# Substitutions in a minibinder against flagellar FliJ

The target is the flagellar FliJ protein from a Planctomycetaceae bacterium.

Target sequence: MKRDRFDLLHGLRKSRLDACRLQLASVDHCADVLETQARELVHAVDSALAQHRQAVSAGGVDVGSVVECRRRRHELQGGLGMLSRRRTLVNEVAGLARANLREALRQVEVLEKLVEKASG

Starting minibinder, 86 residues: MTKEEKKEIVKDFKKLAKKVEKAEKNNEDIDDIVKEYVELAKKHYKFLPPELKKTADTLKDMLNSGEKVTYAELKAASLNMILYFS

The two are predicted to dock like this:
Amino acid sequence: MKRDRFDLLHGLRKSRLDACRLQLASVDHCADVLETQARELVHAVDSALAQHRQAVSAGGVDVGSVVECRRRRHELQGGLGMLSRRRTLVNEVAGLARANLREALRQVEVLEKLVEKASG
Amino acid sequence: MTKEEKKEIVKDFKKLAKKVEKAEKNNEDIDDIVKEYVELAKKHYKFLPPELKKTADTLKDMLNSGEKVTYAELKAASLNMILYFS
Repeated sequence: MKRDRFDLLHGLRKSRLDACRLQLASVDHCADVLETQARELVHAVDSALAQHRQAVSAGGVDVGSVVECRRRRHELQGGLGMLSRRRTLVNEVAGLARANLREALRQVEVLEKLVEKASG
Repeated sequence: MTKEEKKEIVKDFKKLAKKVEKAEKNNEDIDDIVKEYVELAKKHYKFLPPELKKTADTLKDMLNSGEKVTYAELKAASLNMILYFS
């Protein structure tokens, strides 16, 4: 293999490897954002339950308060659904990114070992 | 960036991800789908963070130099676009 063609291929394989690393980093960031949103949603659920208990224990039933609690519960259930779908996607992309990273590393290592043998 | 712009990106790459999945099931060549990915990434390039720009540029370079893009690479690239803009 001519040196110029090796340098082009090596550069391309290194760029491919770098792209895999950045992809995994992007997925990890999305996972962190998702986990923060999950904690906020859990706190919102806990807060809504606490407010409901307080309203009931104050005696009498306020129709406006009941309607607001029902609306809030619907919003929280929608958020939980979206969170579940995004979690599934994070897991799928992370799995693919890790497999692609391993293959990209192998391709770089094979190429570098071939050059070491040829020079040595 | 607007919600409509995000929805357009997600819609574009969902269609592309389905094409990749179908091609993989049928053991079909994906060079045309890689070209489509590169064109869609170019269309939306100004909205892409550095990580997604790097992926797009790398896939373009692979296509131009004749290096084969795998099903897993194109699927991961497409799904990451969907994930980022969702």

All structures and binding outcomes described here are computational predictions rather than measurements.

## Y84→K

Binder Y84, on helix 4, only grazes target S26. Modeling suggests that, with lysine here, the binder loses much of its affinity for the target. The mutant cannot be placed reliably on FliJ, and so slight a contact does not explain so large a loss. The starting design is kept.

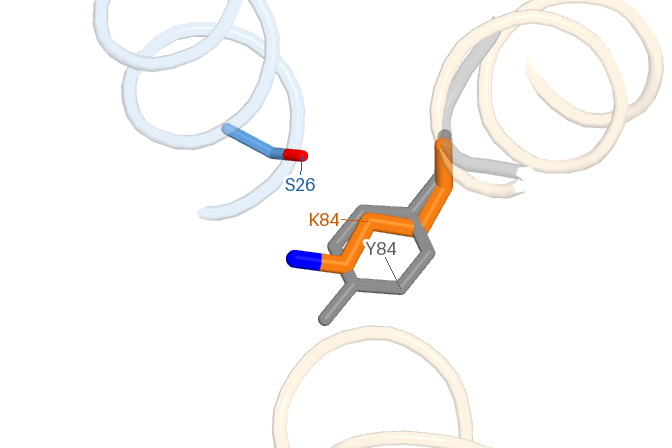
Y84→K laid onto the earlier pose beside target S26, with the old side chain gray, the new one orange and the target residue blue. Only one of the repeated predictions is pictured each time, with dashes for its possible hydrogen bonds; the description keeps to bonds found in a majority of the models.

## E73→H

Binder E73, on helix 4, forms a salt bridge with target R16. As a variant of the starting design, E73→H is predicted to be a weaker binder, and it is set aside.

Histidine still rests against R16, but the salt bridge is gone. Binder K68 also loses its backbone hydrogen bond to R16, and binder K54 its packing against target D18. A mostly neutral ring probably holds the arginine less well than a carboxylate does, at least in this design.

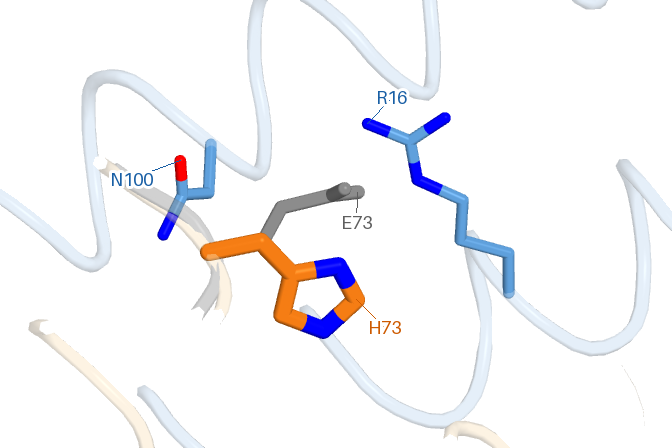
E73→H with target R16 and N100.

## A72→S and E73→D

On binder helix 4, A72 makes a backbone hydrogen bond to target N100, and E73 pairs with target R16. When introduced together, serine and aspartate are predicted to impair binding severely.

No dependable bound structure emerges, and neither substitution is kept. Aspartate retains the charge but may be too short to reach R16, though this mutant alone cannot separate the two changes.

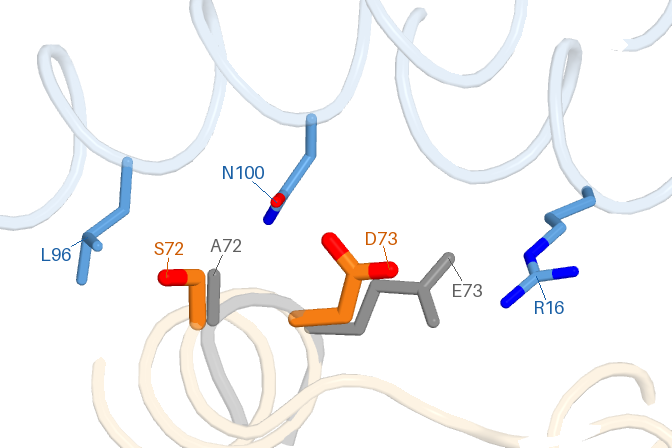
A72→S and E73→D laid onto the earlier pose, with target R16, L96 and N100.

## E67→N and L79→F

Binder E67, in a loop, forms salt bridges with target R13 and R16, while L79 on helix 4 nestles among target L89, E92 and V93. With asparagine and phenylalanine in their places, modeling suggests a large loss of affinity.

The binding arrangement becomes uncertain. The missing charge, crowding by the aromatic ring, or both could be responsible. The starting design remains the best so far.

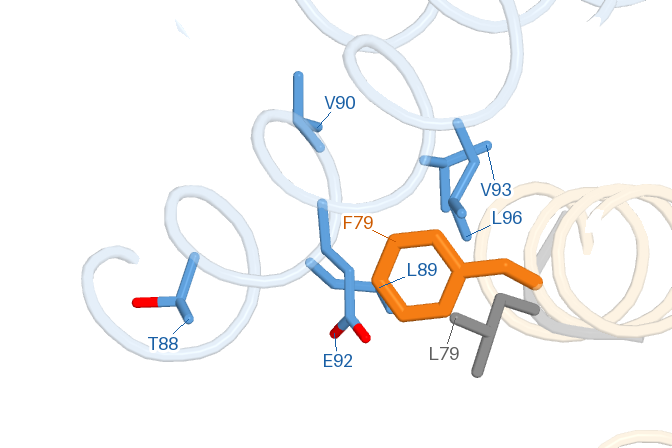
L79→F laid onto the earlier pose, with target residues including L89, E92, V93 and L96.

## E67→H

This substitution changes only binder E67, the partner of target R13 and R16. The histidine mutant is computed to be a weaker binder than the best design so far, and it is dropped.

H67 lies against target L12 and bridges neither arginine. The hydrogen bonds from binder T58 to target S15 and from the binder K68 backbone to R16 also disappear, as does the packing of binder K54 against target D18. This positively charged patch appears to favor an acidic partner.

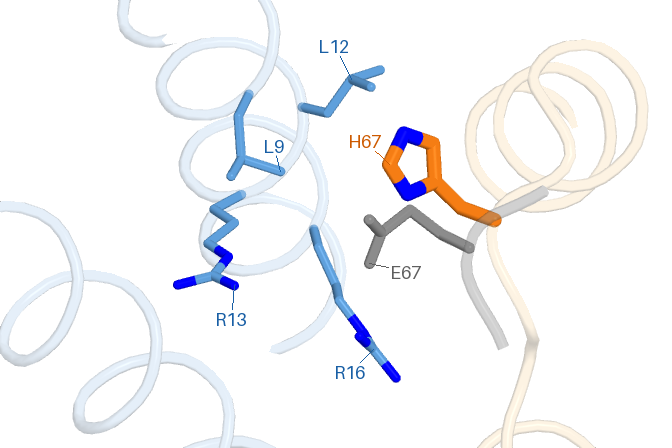
E67→H with target L9, L12, R13 and R16.

## L83→F

Binder L83, near the end of helix 4, sits against a nonpolar patch formed by target C30, L89 and V90. When introduced here, phenylalanine is expected to impair binding greatly.

The mutant has no well-defined position on the target. Since phenylalanine is also hydrophobic, the likely difficulty is shape: a broad, rigid ring may not fit where a branched leucine does. L83 stays.

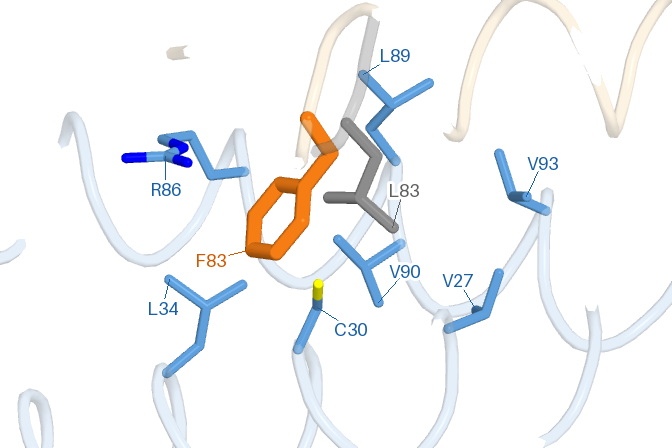
L83→F with target residues including V27, C30, L89 and V90.

## E51→R

Binder E51, on helix 3, lies along target L22 and S26. Modeling suggests that, upon E51→R, affinity falls sharply.

There is no trustworthy complex to inspect. The substitution reverses the charge and lengthens the side chain, but E51 has no salt bridge to the target to lose, so the contacts leave the cause open. Glutamate is retained.

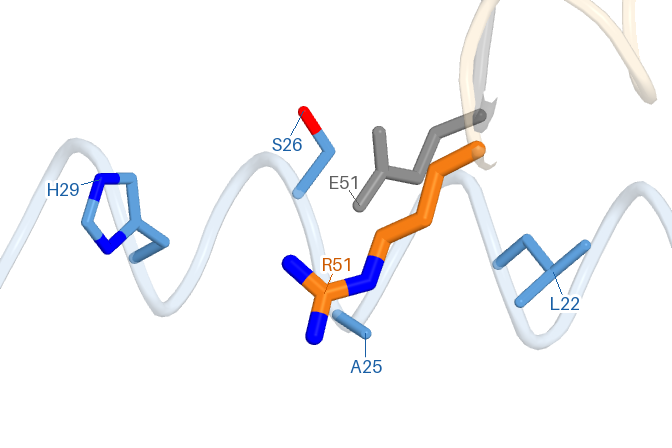
E51→R with target L22, A25, S26 and H29.

## M62→G

Binder M62, on helix 3, leans against target R16. As a variant of the starting design, M62→G is predicted to be a stronger binder, and it becomes the best design so far.

Glycine makes no lasting contact with the target. Binder K54 also loses its packing against target D18, and the hydrogen bonds from binder T58 to target S15 and from the binder A76 backbone to target Q23 are gone. These losses do not explain the gain. One possibility is that methionine crowds R16, which its acidic partners engage more comfortably once that bulk is removed.

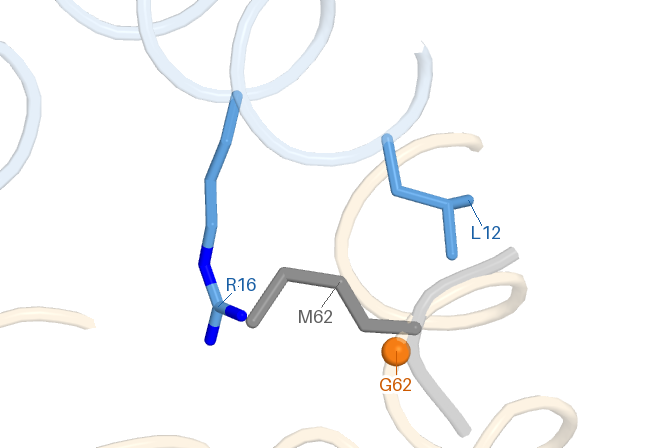
M62→G with target L12 and R16.

## E67→D and A76→Q

In the G62 design, binder E67 faces the target's R13 and R16 patch, and A76 on helix 4 touches target L96. When introduced into this binder, aspartate and glutamine are predicted to impair binding heavily. Neither is carried forward.

The modeled contacts look favorable and do not account for this. D67 forms salt bridges with both arginines and a backbone hydrogen bond to R16. Q76 meets target L96 and A97 and hydrogen bonds to N100. New hydrogen bonds join binder E51 to target S26 and binder T55 and N80 to target Q23, although binder T58 leaves target A19. The shorter acid may strain the loop, or burying a polar glutamine may cost more than it returns.

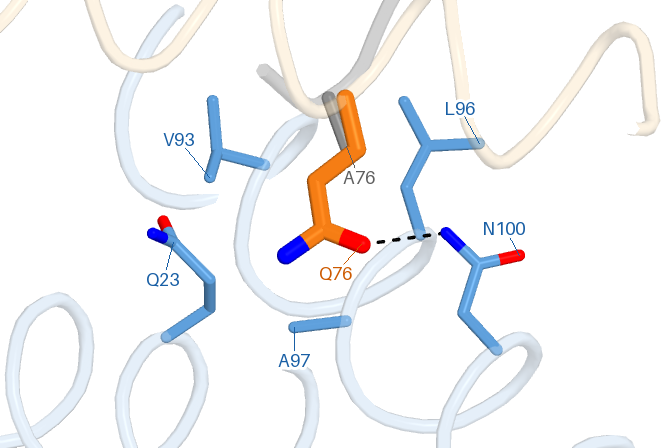
A76→Q with target Q23, V93, L96, A97 and N100.

## L83→D

Aspartate replaces the binder leucine that covers target C30, L89 and V90. Modeling suggests that the mutant has far less affinity than the best design so far, and it is discarded.

No reliable docking is found. A carboxylate would probably have to shed water against this nonpolar surface with little in return. Together with L83→F, this suggests that the site needs both hydrophobicity and a suitable shape.

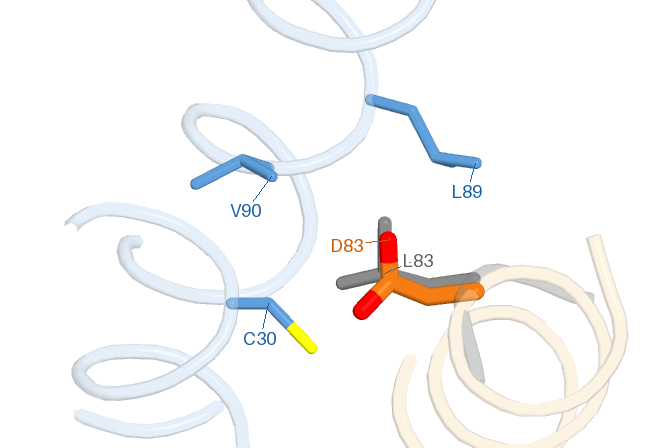
L83→D laid onto the earlier pose, with target C30, L89 and V90.

## A72→S

Binder A72 reaches target N100 through a backbone hydrogen bond. As a variant of the G62 design, A72→S is computed to be a stronger binder, and it becomes the best design so far.

Serine keeps the backbone bond and adds a side-chain hydrogen bond to N100, while binder E51 gains one to target S26. A small hydroxyl plausibly suits the asparagine's amide. The earlier loss with A72→S and E73→D now points toward the aspartate, although that mutant also still carries M62.

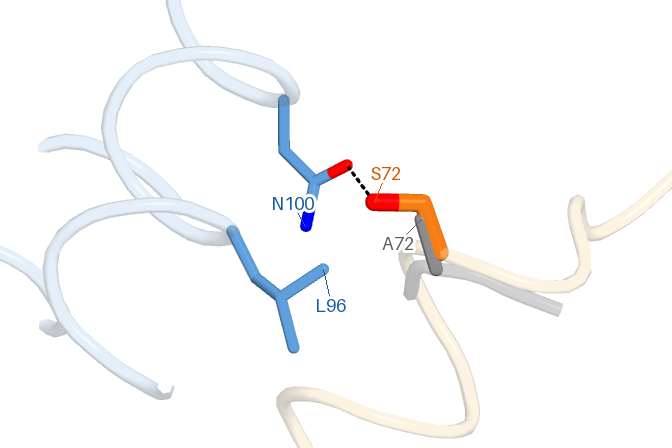
A72→S with target L96 and N100.

## S72→R and N80→H

Binder S72 hydrogen bonds to target N100, while N80, further along helix 4, only brushes target Q23, V27 and V93. When introduced together, arginine and histidine improve predicted binding. Both join G62 in the best design so far.

R72 stretches along target L96, A99 and N100, hydrogen bonding to N100 and the A99 backbone. H80 settles against target Q23 and V27 and hydrogen bonds to S26. Binder E67 gains a backbone hydrogen bond to target R16, and binder L83 now reaches V27. The larger side chains may fill out the interface, but the gain cannot be assigned to either alone.

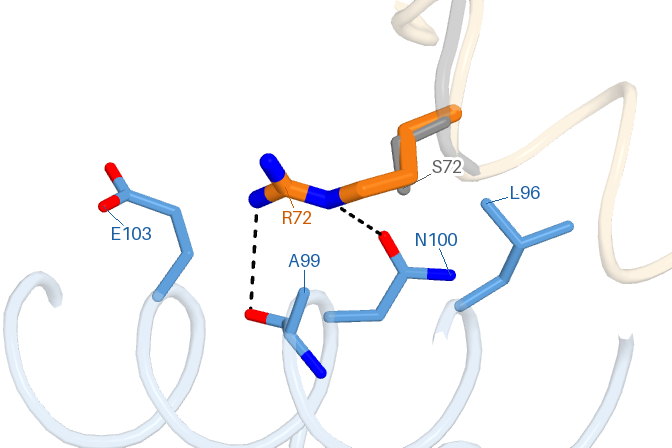
S72→R with target L96, A99, N100 and E103.

## T58→L

Binder T58, on helix 3, contacts target R16 and A19. Modeling suggests that, upon T58→L, the binder retains about the same affinity.

Leucine stays against R16 and touches target S15 in place of A19. This looks like an even trade, with little need for the threonine hydroxyl in this design. T58 is kept.

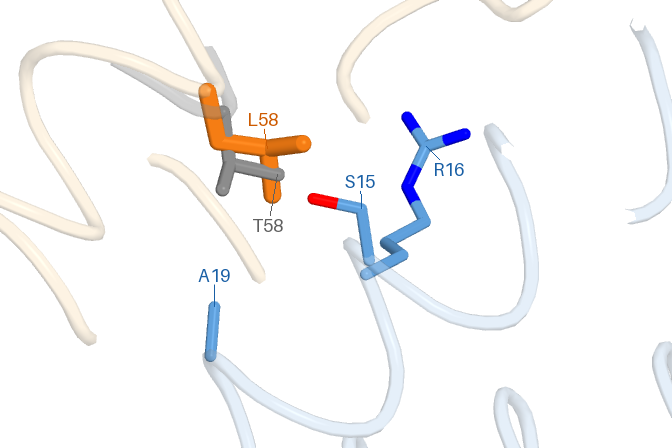
T58→L with target S15, R16 and A19.

## R72→L

Binder R72 lies across target L96, A99 and N100, hydrogen bonding to the latter two. The leucine mutant is predicted to be about as effective a binder as the best design so far, which stays unchanged.

L72 makes only a backbone hydrogen bond to N100. Arginine's extra contacts therefore seem dispensable, perhaps because immobilizing a flexible side chain offsets their value. This hints that H80 matters in the earlier pair, though N80→H has not been tried alone.

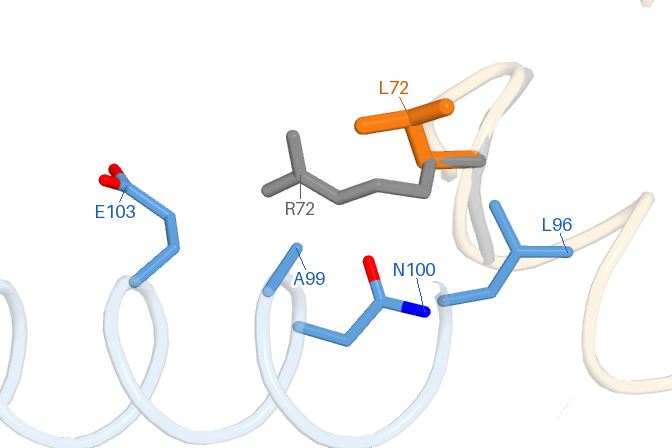
R72→L with target L96, A99, N100 and E103.

## E73→N

Binder E73 still forms its salt bridge with target R16. When introduced into this binder, asparagine has essentially no effect on predicted binding, and E73 is retained.

N73 gives up the bridge and only skims target N100. Binder T58 shifts from target A19 to S15, gaining a hydrogen bond, and binder E67 shifts from target L9 to L12. These adjustments may compensate. Given the loss with E73→H in the starting design, the cost of removing this charge seems to depend on the replacement or its surroundings.

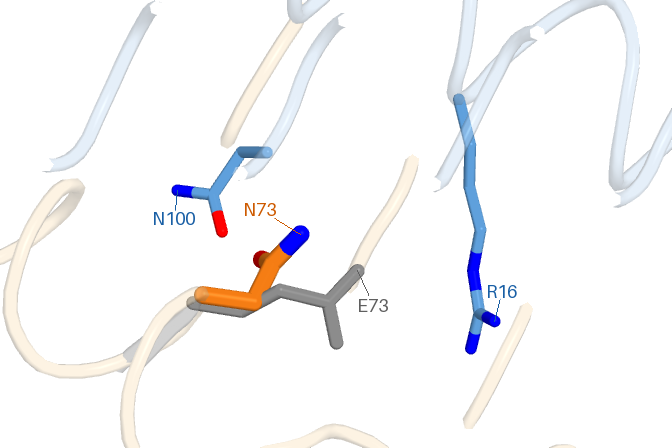
E73→N with target R16 and N100.

## K54→A and R72→Y

Binder K54, on helix 3, forms a salt bridge with target D18, hydrogen bonds to S15 and lies along A19 and L22. Binder R72 spans target L96, A99 and N100. Modeling suggests that, with alanine and tyrosine in their places, affinity is roughly unchanged. The pair is not adopted.

A54 touches only A19, while Y72 covers L96 and A99 and makes a backbone hydrogen bond to N100. Binder T58 and E73 gain packing against target S15 and R16, respectively. Either the lysine's polar contacts contribute little, or the other changes make up for them.

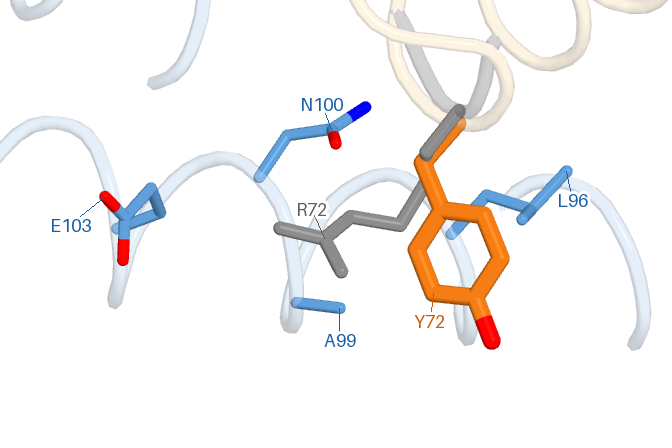
R72→Y with target L96, A99, N100 and E103.

## The final design and what FliJ favors

The best design overall carries M62→G, A72→R (by way of serine) and N80→H, and is predicted to bind far better than the start.

Final sequence: MTKEEKKEIVKDFKKLAKKVEKAEKNNEDIDDIVKEYVELAKKHYKFLPPELKKTADTLKDGLNSGEKVTYRELKAASLHMILYFS

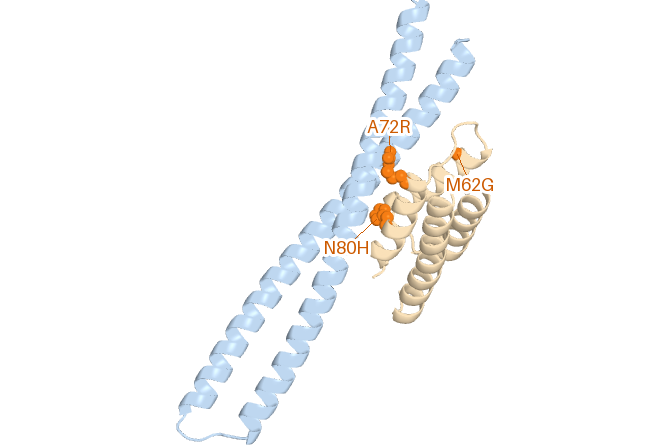
The final complex, with the target pale blue, the binder pale orange and the side chains that differ from the start as orange spheres.

The predictions favor a compact, nonpolar face on binder helix 4, with A76 against target L96, L79 against L89 and V93, and L83 against V27, C30, L89 and V90. The evidence is clearest at binder position 83, where both an aromatic ring and an acid are strongly disfavored. Larger residues at 76 and 79 also look risky, though each appears only alongside a change at 67.

Opposite target R13 and R16, the predictions favor glutamate at binder position 67 and glycine over methionine at 62. Binder position 73 accepts glutamate or, in the final design, asparagine. Facing target N100, serine is preferred to alanine at binder position 72. Arginine there with histidine at 80, which reaches target Q23, S26 and V27, does better still, and leucine can then replace the arginine.

Binder position 58 tolerates leucine, and 54 tolerates alanine when paired with Y72. The predictions favor keeping binder E51 and Y84 and avoiding arginine and lysine, respectively, in their places, even though their modest contacts do not reveal why.